The target is a glycoside hydrolase family 97 N-terminal domain-containing protein from Flavobacterium anhuiense.

Target sequence: MNIKFSICLLLVSFFKLNAQSVVKSPDGKLAVSVSVNKGIPQYSVTFNEKTFIEKSPLGLKTNAGDFSSGLALQANSIQNKIDESYQLRNIKKSSVHYTANEAVFSFTKEGRAALDVIFRVSNNNLAFKYKVYPQKETLSCVVQE

Starting minibinder sequence: MPEFEDDGEPGTVNLTVYINPITGKIIITRSVAYDENGEPIEISEEEFEEIAERIRKNLRKYFEKYEEEQ

The predicted pose of the binder on its target:
Amino acid sequence: MNIKFSICLLLVSFFKLNAQSVVKSPDGKLAVSVSVNKGIPQYSVTFNEKTFIEKSPLGLKTNAGDFSSGLALQANSIQNKIDESYQLRNIKKSSVHYTANEAVFSFTKEGRAALDVIFRVSNNNLAFKYKVYPQKETLSCVVQE
Amino acid sequence: MPEFEDDGEPGTVNLTVYINPITGKIIITRSVAYDENGEPIEISEEEFEEIAERIRKNLRKYFEKYEEEQ
């Protein structure tokens, strides 16, 4: 019997619940819009109100499932402010101050959690990453004994 | 941003994309995500390249439109 850790979404915190499809940099100049068109997740980006990335597919095809279509965007995105200071591994004391707005957009497929896309948007950087929920049938959260 | 790039945590990240809209610098990385059974979750090389090229094309278009090349 294999005991496995289930990586559940962070459910509890002091998160602001918003039905938003947009995340912007702190200075407002960089903006990411997320949507679903006929089951196809999409995103676009403007910088200084000019199209920086045209509406583009946001999904993925993986060996654990096809997350490129058949998706529905959950109404409540999780929004966080990131405000971190950390020191570089130099001899001299130096610190980096990073601020960004973070949004988690969650998608379902056939009524089940399928894909989270996490955007972090700072004044000079856009980053995003994926978290997939495998769609191989009877998969479920780890049952604890 | 140290917490955004997470190496080796199960179920987490297949693809991370970083874009600097001021410099036009793009960094795209792939990491291995794992399902609850410890099996790897991957995207194909073709899909990775397709995503990267789509972003590069958009950036090329943006900077050509708003930059003058001598």
């Amino acid at each position: 019997m294999n005991i496995k850790f289930s990586i559940c979404l962070l459910l509890v915190s002091f998160f602001k619940l918003n039905a938003q499809s947009v995340v912007k940099s702190p200075d407002g100049k960089l903006a990411v819009s997320v949507s679903v068109n006929k089951g196809i997740p999409q995103y676009s980006v403007t910088f200084n109100e000019k199209t920086f990335i045209e509406k583009s597919p946001l999904g993925l095809k993986t060996n654990a499932g096809d997350f490129s279509s058949g998706l529905a965007l959950q109404a409540n995105s999780i929004q966080n402010k990131i405000d971190e200071s950390y020191q570089l591994r130099n001899i001299k004391k130096s610190s980096v101050h990073y601020t960004a707005n973070e949004a988690v957009f969650s998608f379902t497929k056939e009524g089940r959690a399928a894909l989270d896309v996490i955007f972090r948007v700072s004044n000079n950087n856009l980053a995003f990453k994926y978290k997939v929920y495998p769609q191989k049938e009877t998969l479920s959260c780890v049952v604890q004994e | 941003m140290p917490e955004f790039e997470d190496d080796g945590e199960p179920g987490t990240v297949n693809l991370t994309v970083y874009i600097n809209p001021i410099t036009g610098k793009i960094i795209i990385t792939r990491s291995v995500a794992y399902d609850e059974n410890g099996e790897p979750i991957e995207i194909s090389e073709e899909e990775f390249e397709e995503i990267a090229e789509r972003i590069r094309k958009n950036l090329r278009k943006y900077f050509e439109k708003y930059e003058e090349e001598q």

All structures and outcomes described here were predicted by a model, and none was measured experimentally.

The I41->H/I55->M variant was predicted to lose much of its affinity for the target. Binder I41 had rested against target A64 and V132, and the more polar histidine kept only A64. Helix position 55, previously just grazing target Y43, reached target F128 as methionine. Weaker nonpolar packing at 41 may have outweighed that gain, though neither swap was tried alone.

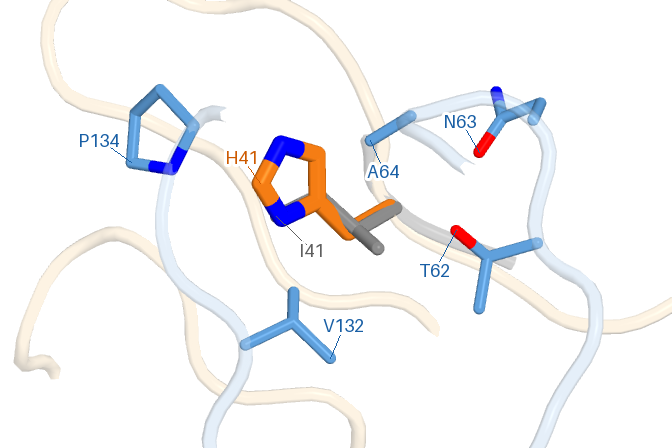
I41->H near target A64, V132 and P134, with the old side chain gray, the new one orange and target residues blue. Here and below, any dashes link polar atoms that lie close in one sampled model; the description keeps to bonds found in a majority of the models.

In terms of predicted binding, T12->E/N58->Q made the binder superior to the starting design. Loop residue T12 had hardly met the target, whereas glutamate formed a salt bridge with target K129 and lay against K131, an acid suiting a basic patch. On the helix, the longer Q58 kept asparagine's contacts with target I53 and the E54 backbone, and also bonded to the E54 side chain. The pair became the parent sequence, with the credit undivided.

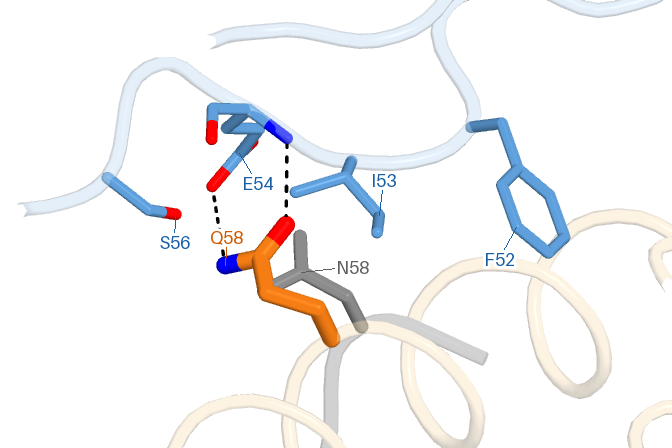
N58->Q beside target I53 and E54.

P21->L was flagged as probably looser than the parent sequence in the model. Leucine kept proline's place against target L30, F47 and F52 and added a backbone hydrogen bond to target N124, but neighboring binder I22 lost target F47. Proline's rigidity may have held this loop in a shape that served both residues.

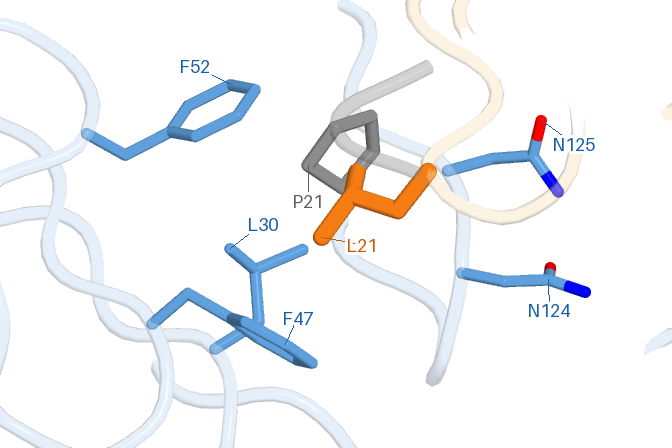
P21->L among target L30, F47, F52 and N124.

The V17->R/N20->Y variant was expected to lose a great deal of affinity. In the binder's first strand, R17 kept valine's backbone pairing and packing with target F128 and hydrogen-bonded to target Y130. Y20 settled against target N125, which asparagine had only brushed, while binder M1 and P2 left target Y98. Placing a charge in a largely nonpolar site plausibly cost more than the new contacts returned, although the tyrosine may have contributed.

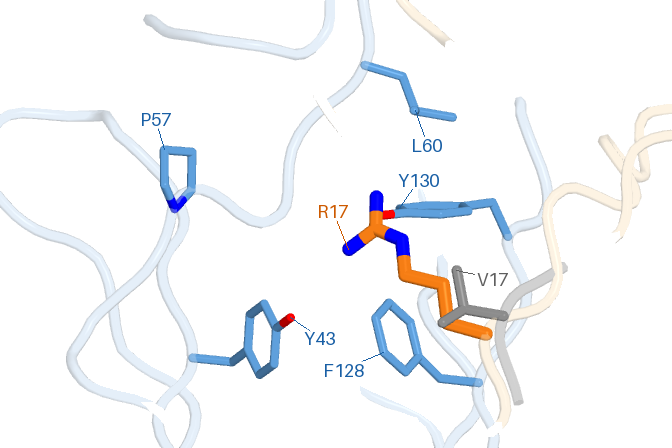
V17->R near target L60, F128 and Y130.

For binding the target, P21->L/E39->N left the binder inferior to the parent sequence by prediction. Leucine again bonded to the target N124 backbone, and binder I22 again lost target F47. Position 39 went from no lasting contact to a faint one with target S140, so the proline swap probably explained most of the decline.

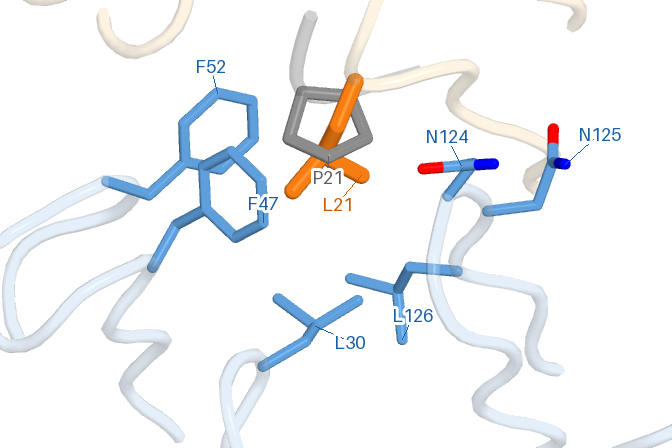
P21->L beside target F47, F52, N124 and N125.

E5->L/R54->Q came out as probably indistinguishable from the parent sequence in computed affinity. Binder position 5 gave up a backbone hydrogen bond to target K129 and only skimmed A127. Binder Q54 lost arginine's packing on target P57 and barely reached S56. Either these contacts mattered little here, or gains elsewhere, such as a salt bridge from binder E69 to target K50, offset them. The parent sequence stayed.

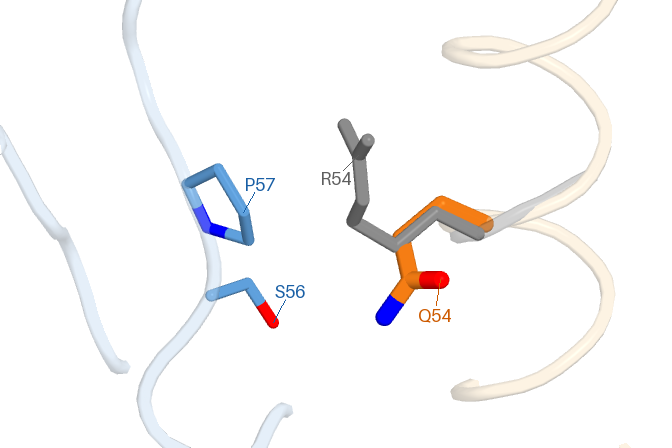
R54->Q near target S56 and P57.

The L15->F/Y62->H variant was predicted to bind far more weakly. Strand position 15 still lay against target Y130, while helix position 62 kept target F52 but lost T51. Phenylalanine may have fitted leucine's space poorly, or histidine may have covered too little of the surface around F52; this step could not separate the two.

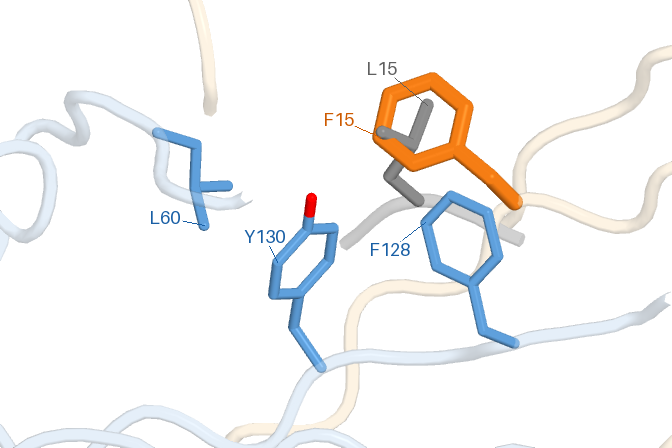
L15->F near target L60, F128 and Y130.

In modelled binding, F4->Q/Q58->L made the binder much inferior to the parent sequence. Binder F4 had spread across target R120, A127, F128 and K129, and glutamine held none of them steadily. Leucine at 58 could not replace the hydrogen bonds to target E54 and made only glancing contacts. Each swap removed chemistry that suited its site, so either could have been responsible.

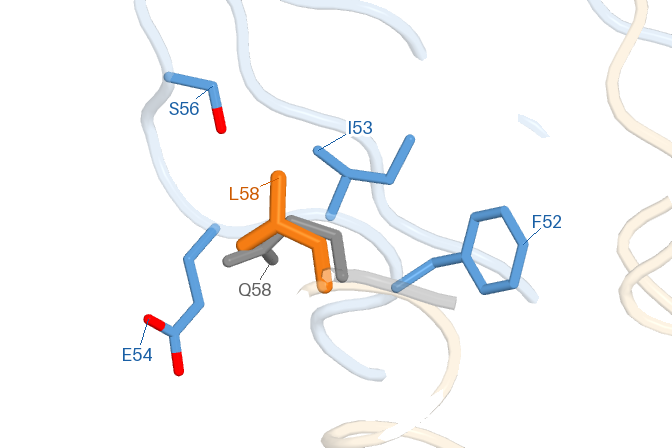
Q58->L near target F52, I53, E54 and S56.

V13->G registered as probably tighter than the parent sequence in the prediction. Valine's backbone had paired with target Y130, which glycine scarcely touched, and binder M1 and E5 also lost contacts. The contacts did not explain the gain, though glycine may have relieved strain in the loop leading into the first strand. This swap was carried forward in the new parent sequence.

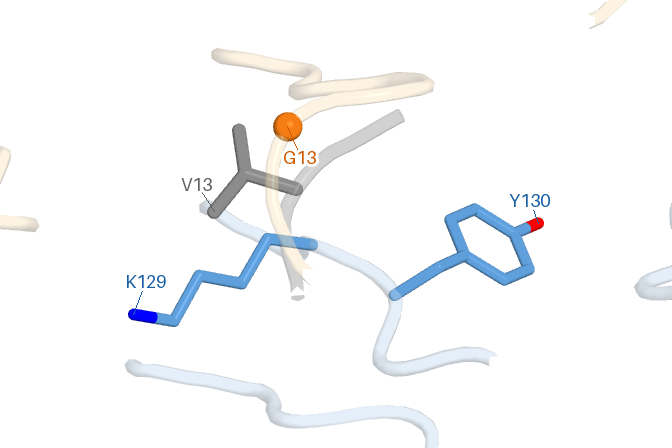
V13->G beside target K129 and Y130.

The L15->A variant was computed to lose affinity heavily. Alanine still touched target Y130 and even gained a backbone hydrogen bond to it, but binder Q58 lost its bond to the target E54 side chain and binder L59 left target I53. A methyl group probably left empty space that leucine had filled.

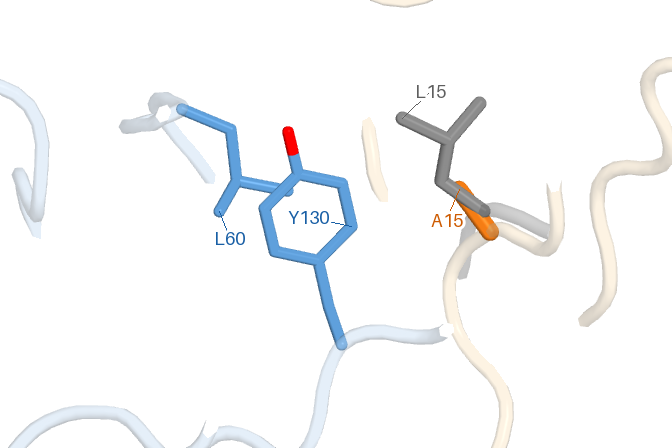
L15->A near target L60 and Y130.

As for predicted binding, L15->F/V17->D left the binder far inferior to the parent sequence. The model could not place this variant reliably, so its contacts were unknown. Binder L15 and V17 had covered target Y130 and F128, and burying an aspartate there would likely be costly, particularly as it favors strands poorly. Phenylalanine at 15 had also appeared in an earlier large loss.

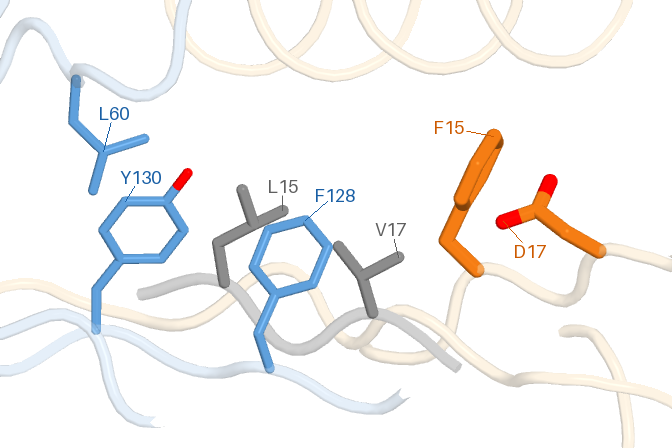
L15->F/V17->D laid onto the earlier design's pose, near target L60, F128 and Y130.

E42->P/Q58->N was flagged as probably far looser than the parent sequence, with no dependable binding geometry predicted. Binder E42 had hydrogen-bonded to target N63 through its backbone, and proline lacks the amide hydrogen such pairing can require. That made it the likelier cause, since asparagine at 58 had been compatible with the starting complex.

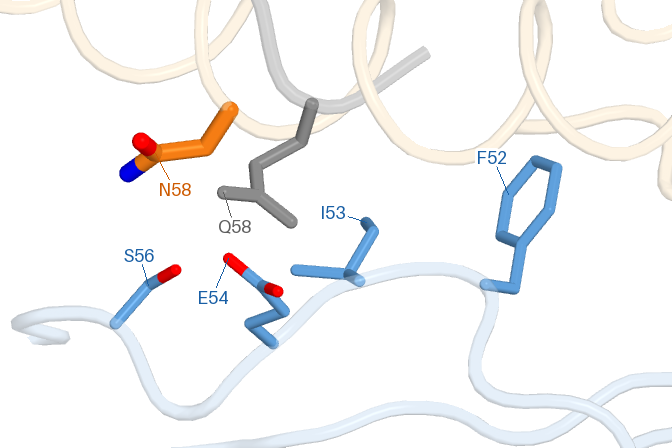
Q58->N laid onto the earlier design's pose, near target I53 and E54.

The R54->K variant was predicted to lose substantial affinity. Lysine kept the charge but little of arginine's packing on target P57, and along the helix binder Q58, L59 and K61 lost contacts with target I53 or E54. Because glutamine had been tolerated here in an earlier pair, losing P57 alone was an incomplete explanation; lysine may have unsettled the helix more broadly.

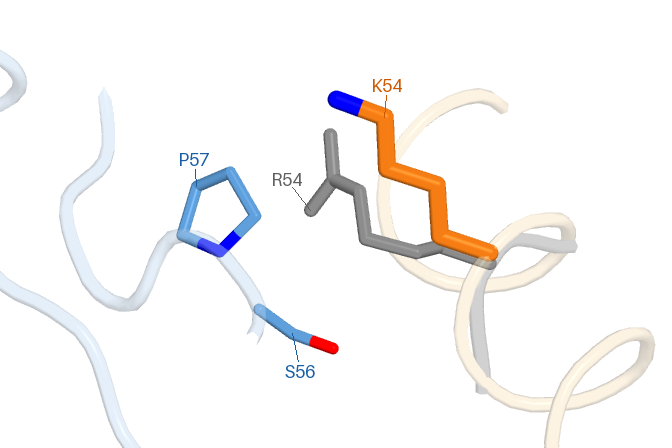
R54->K near target S56 and P57.

In expected binding, E3->K/E42->D put the binder on par with the parent sequence. Binder position 3 lost its backbone hydrogen bond to target R120, while binder M1 regained target Y86 and Y98. D42 preserved the backbone bonding to target N63, suggesting that glutamate's length was unnecessary. Neither swap was kept.

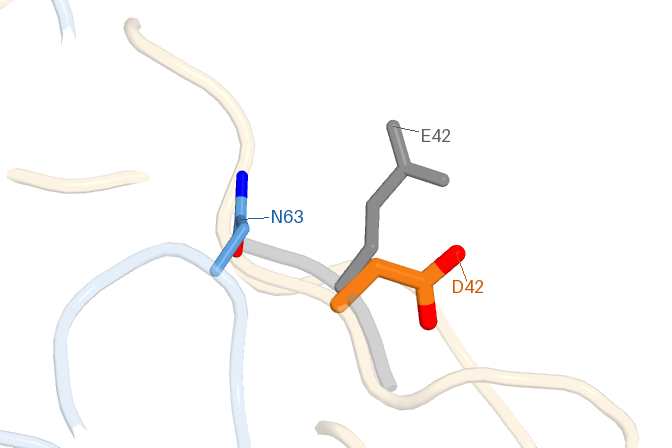
E42->D beside target N63.

E3->T/Y62->W emerged as probably indistinguishable from the parent sequence in modelled affinity. Threonine retained the backbone bond to target R120. Tryptophan extended tyrosine's footprint on target T51 and F52 to F47 and K50, but binder L59 lost target I53 and binder F63 lost target F52. The larger ring seemed to gain surface at its neighbors' expense, and the parent sequence remained.

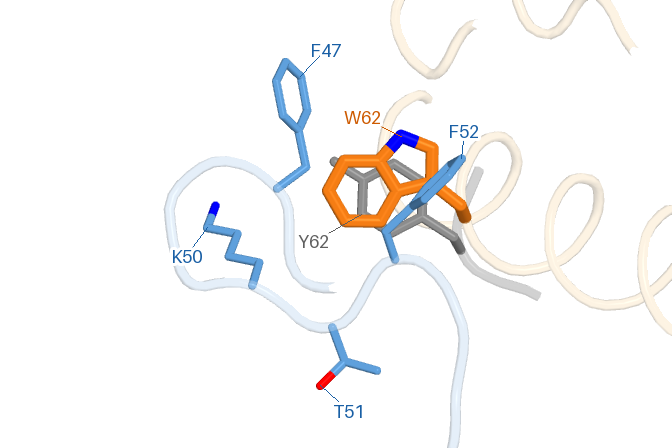
Y62->W against target F47, K50, T51 and F52.

The G11->V/E42->H variant was expected to lose affinity. Binder G11 had paired its backbone with target V132, and valine made no stable contact; binder F4 also lost target R120 and A127. H42 kept the backbone bonds to target N63 and added side-chain contacts there. This pointed tentatively to position 11, where the loop may need a conformation that glycine adopts more easily.

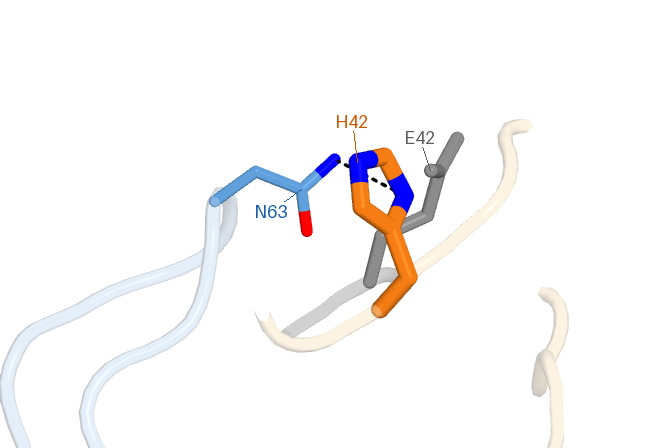
E42->H beside target N63.

In terms of computed binding, Y18->L/R54->M made the binder greatly inferior to the parent sequence. Strand residue L18 kept tyrosine's contact with target A127 and added N125, while M54 left target P57. The whole binder shifted, separating its I19, I22 and P40 from target F52, N124 and N63, respectively. Either swap could have caused the movement.

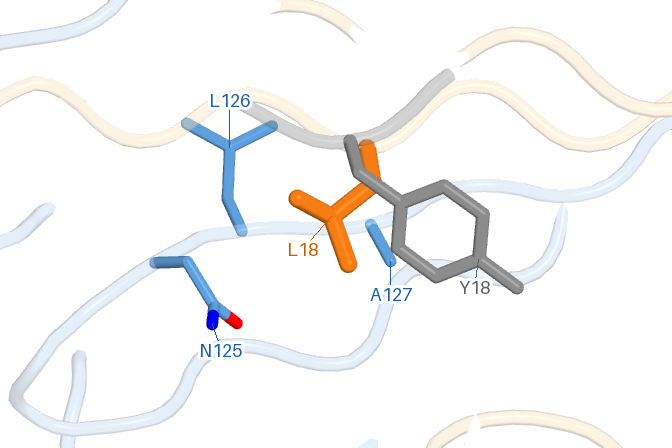
Y18->L near target N125, L126 and A127.

Q58->N was rated as probably indistinguishable from the parent sequence in predicted strength. Asparagine lost the bond to the target E54 side chain but kept I53 and the E54 backbone. Although not retained, this reversal suggested that T12->E had supplied most of the gain in the second step, and that E42->P had driven the large loss when paired with this swap.

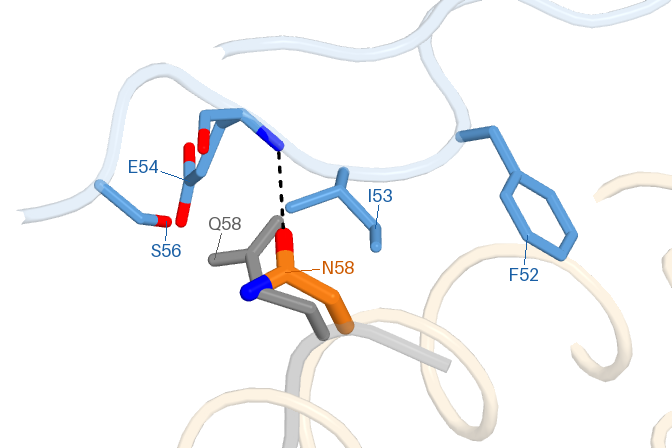
Q58->N beside target I53 and E54.

The V17->I variant was predicted to keep the parent sequence's affinity. Isoleucine preserved both backbone pairing and packing with target F128, consistent with a site that suits branched, nonpolar strand residues. The extra carbon brought no evident benefit, so valine stayed.

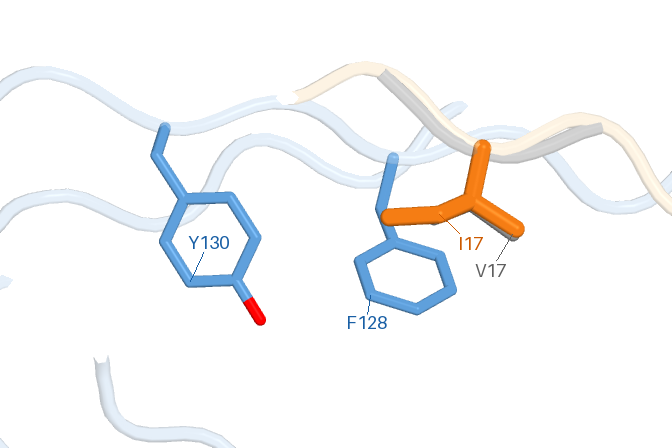
V17->I near target F128 and Y130.

The best design overall carried T12->E/V13->G/N58->Q. It had a confidently modelled interface and was predicted to bind far better than the start.

Final sequence: MPEFEDDGEPGEGNLTVYINPITGKIIITRSVAYDENGEPIEISEEEFEEIAERIRKQLRKYFEKYEEEQ

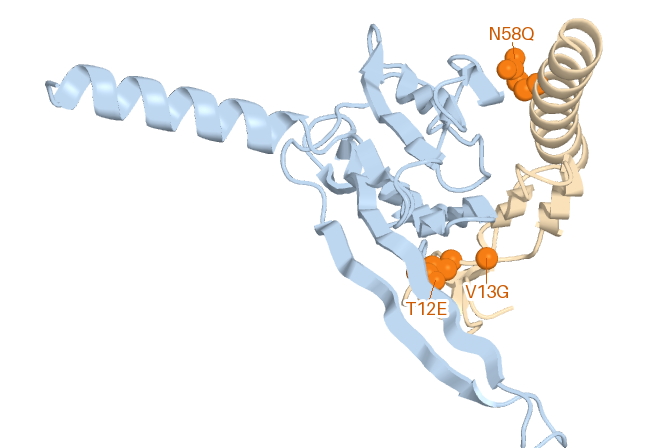
The final complex, with the target pale blue, the binder pale orange and side chains differing from the start as orange spheres.

The predictions favored a binder strand paired with target L126 and F128, with leucine at binder 15 against target Y130 and valine or isoleucine at binder 17. In the preceding loop they favored glycine at 13, probably glycine at 11, and an acid at 12 facing target K129 and K131. Binder P21 suited the nonpolar patch of target L30, F47 and F52, and binder I19, I22, L59 and F63 also lay on that patch but were never varied. Evidence from paired swaps supported phenylalanine at binder 4, isoleucine at 41 and a large aromatic at 62. Along the helix, arginine was the safest choice at binder 54, and either amide served at 58 beside target E54.

The predictions disfavored alanine at binder 15, leucine at 21 and lysine at 54, and, less certainly, phenylalanine at 15, a charge at 17 and proline at 42, where the backbone bonded to target N63. Added hydrogen bonds often accompanied weaker predicted binding, so preserving the existing packing appeared to matter more than gaining contacts.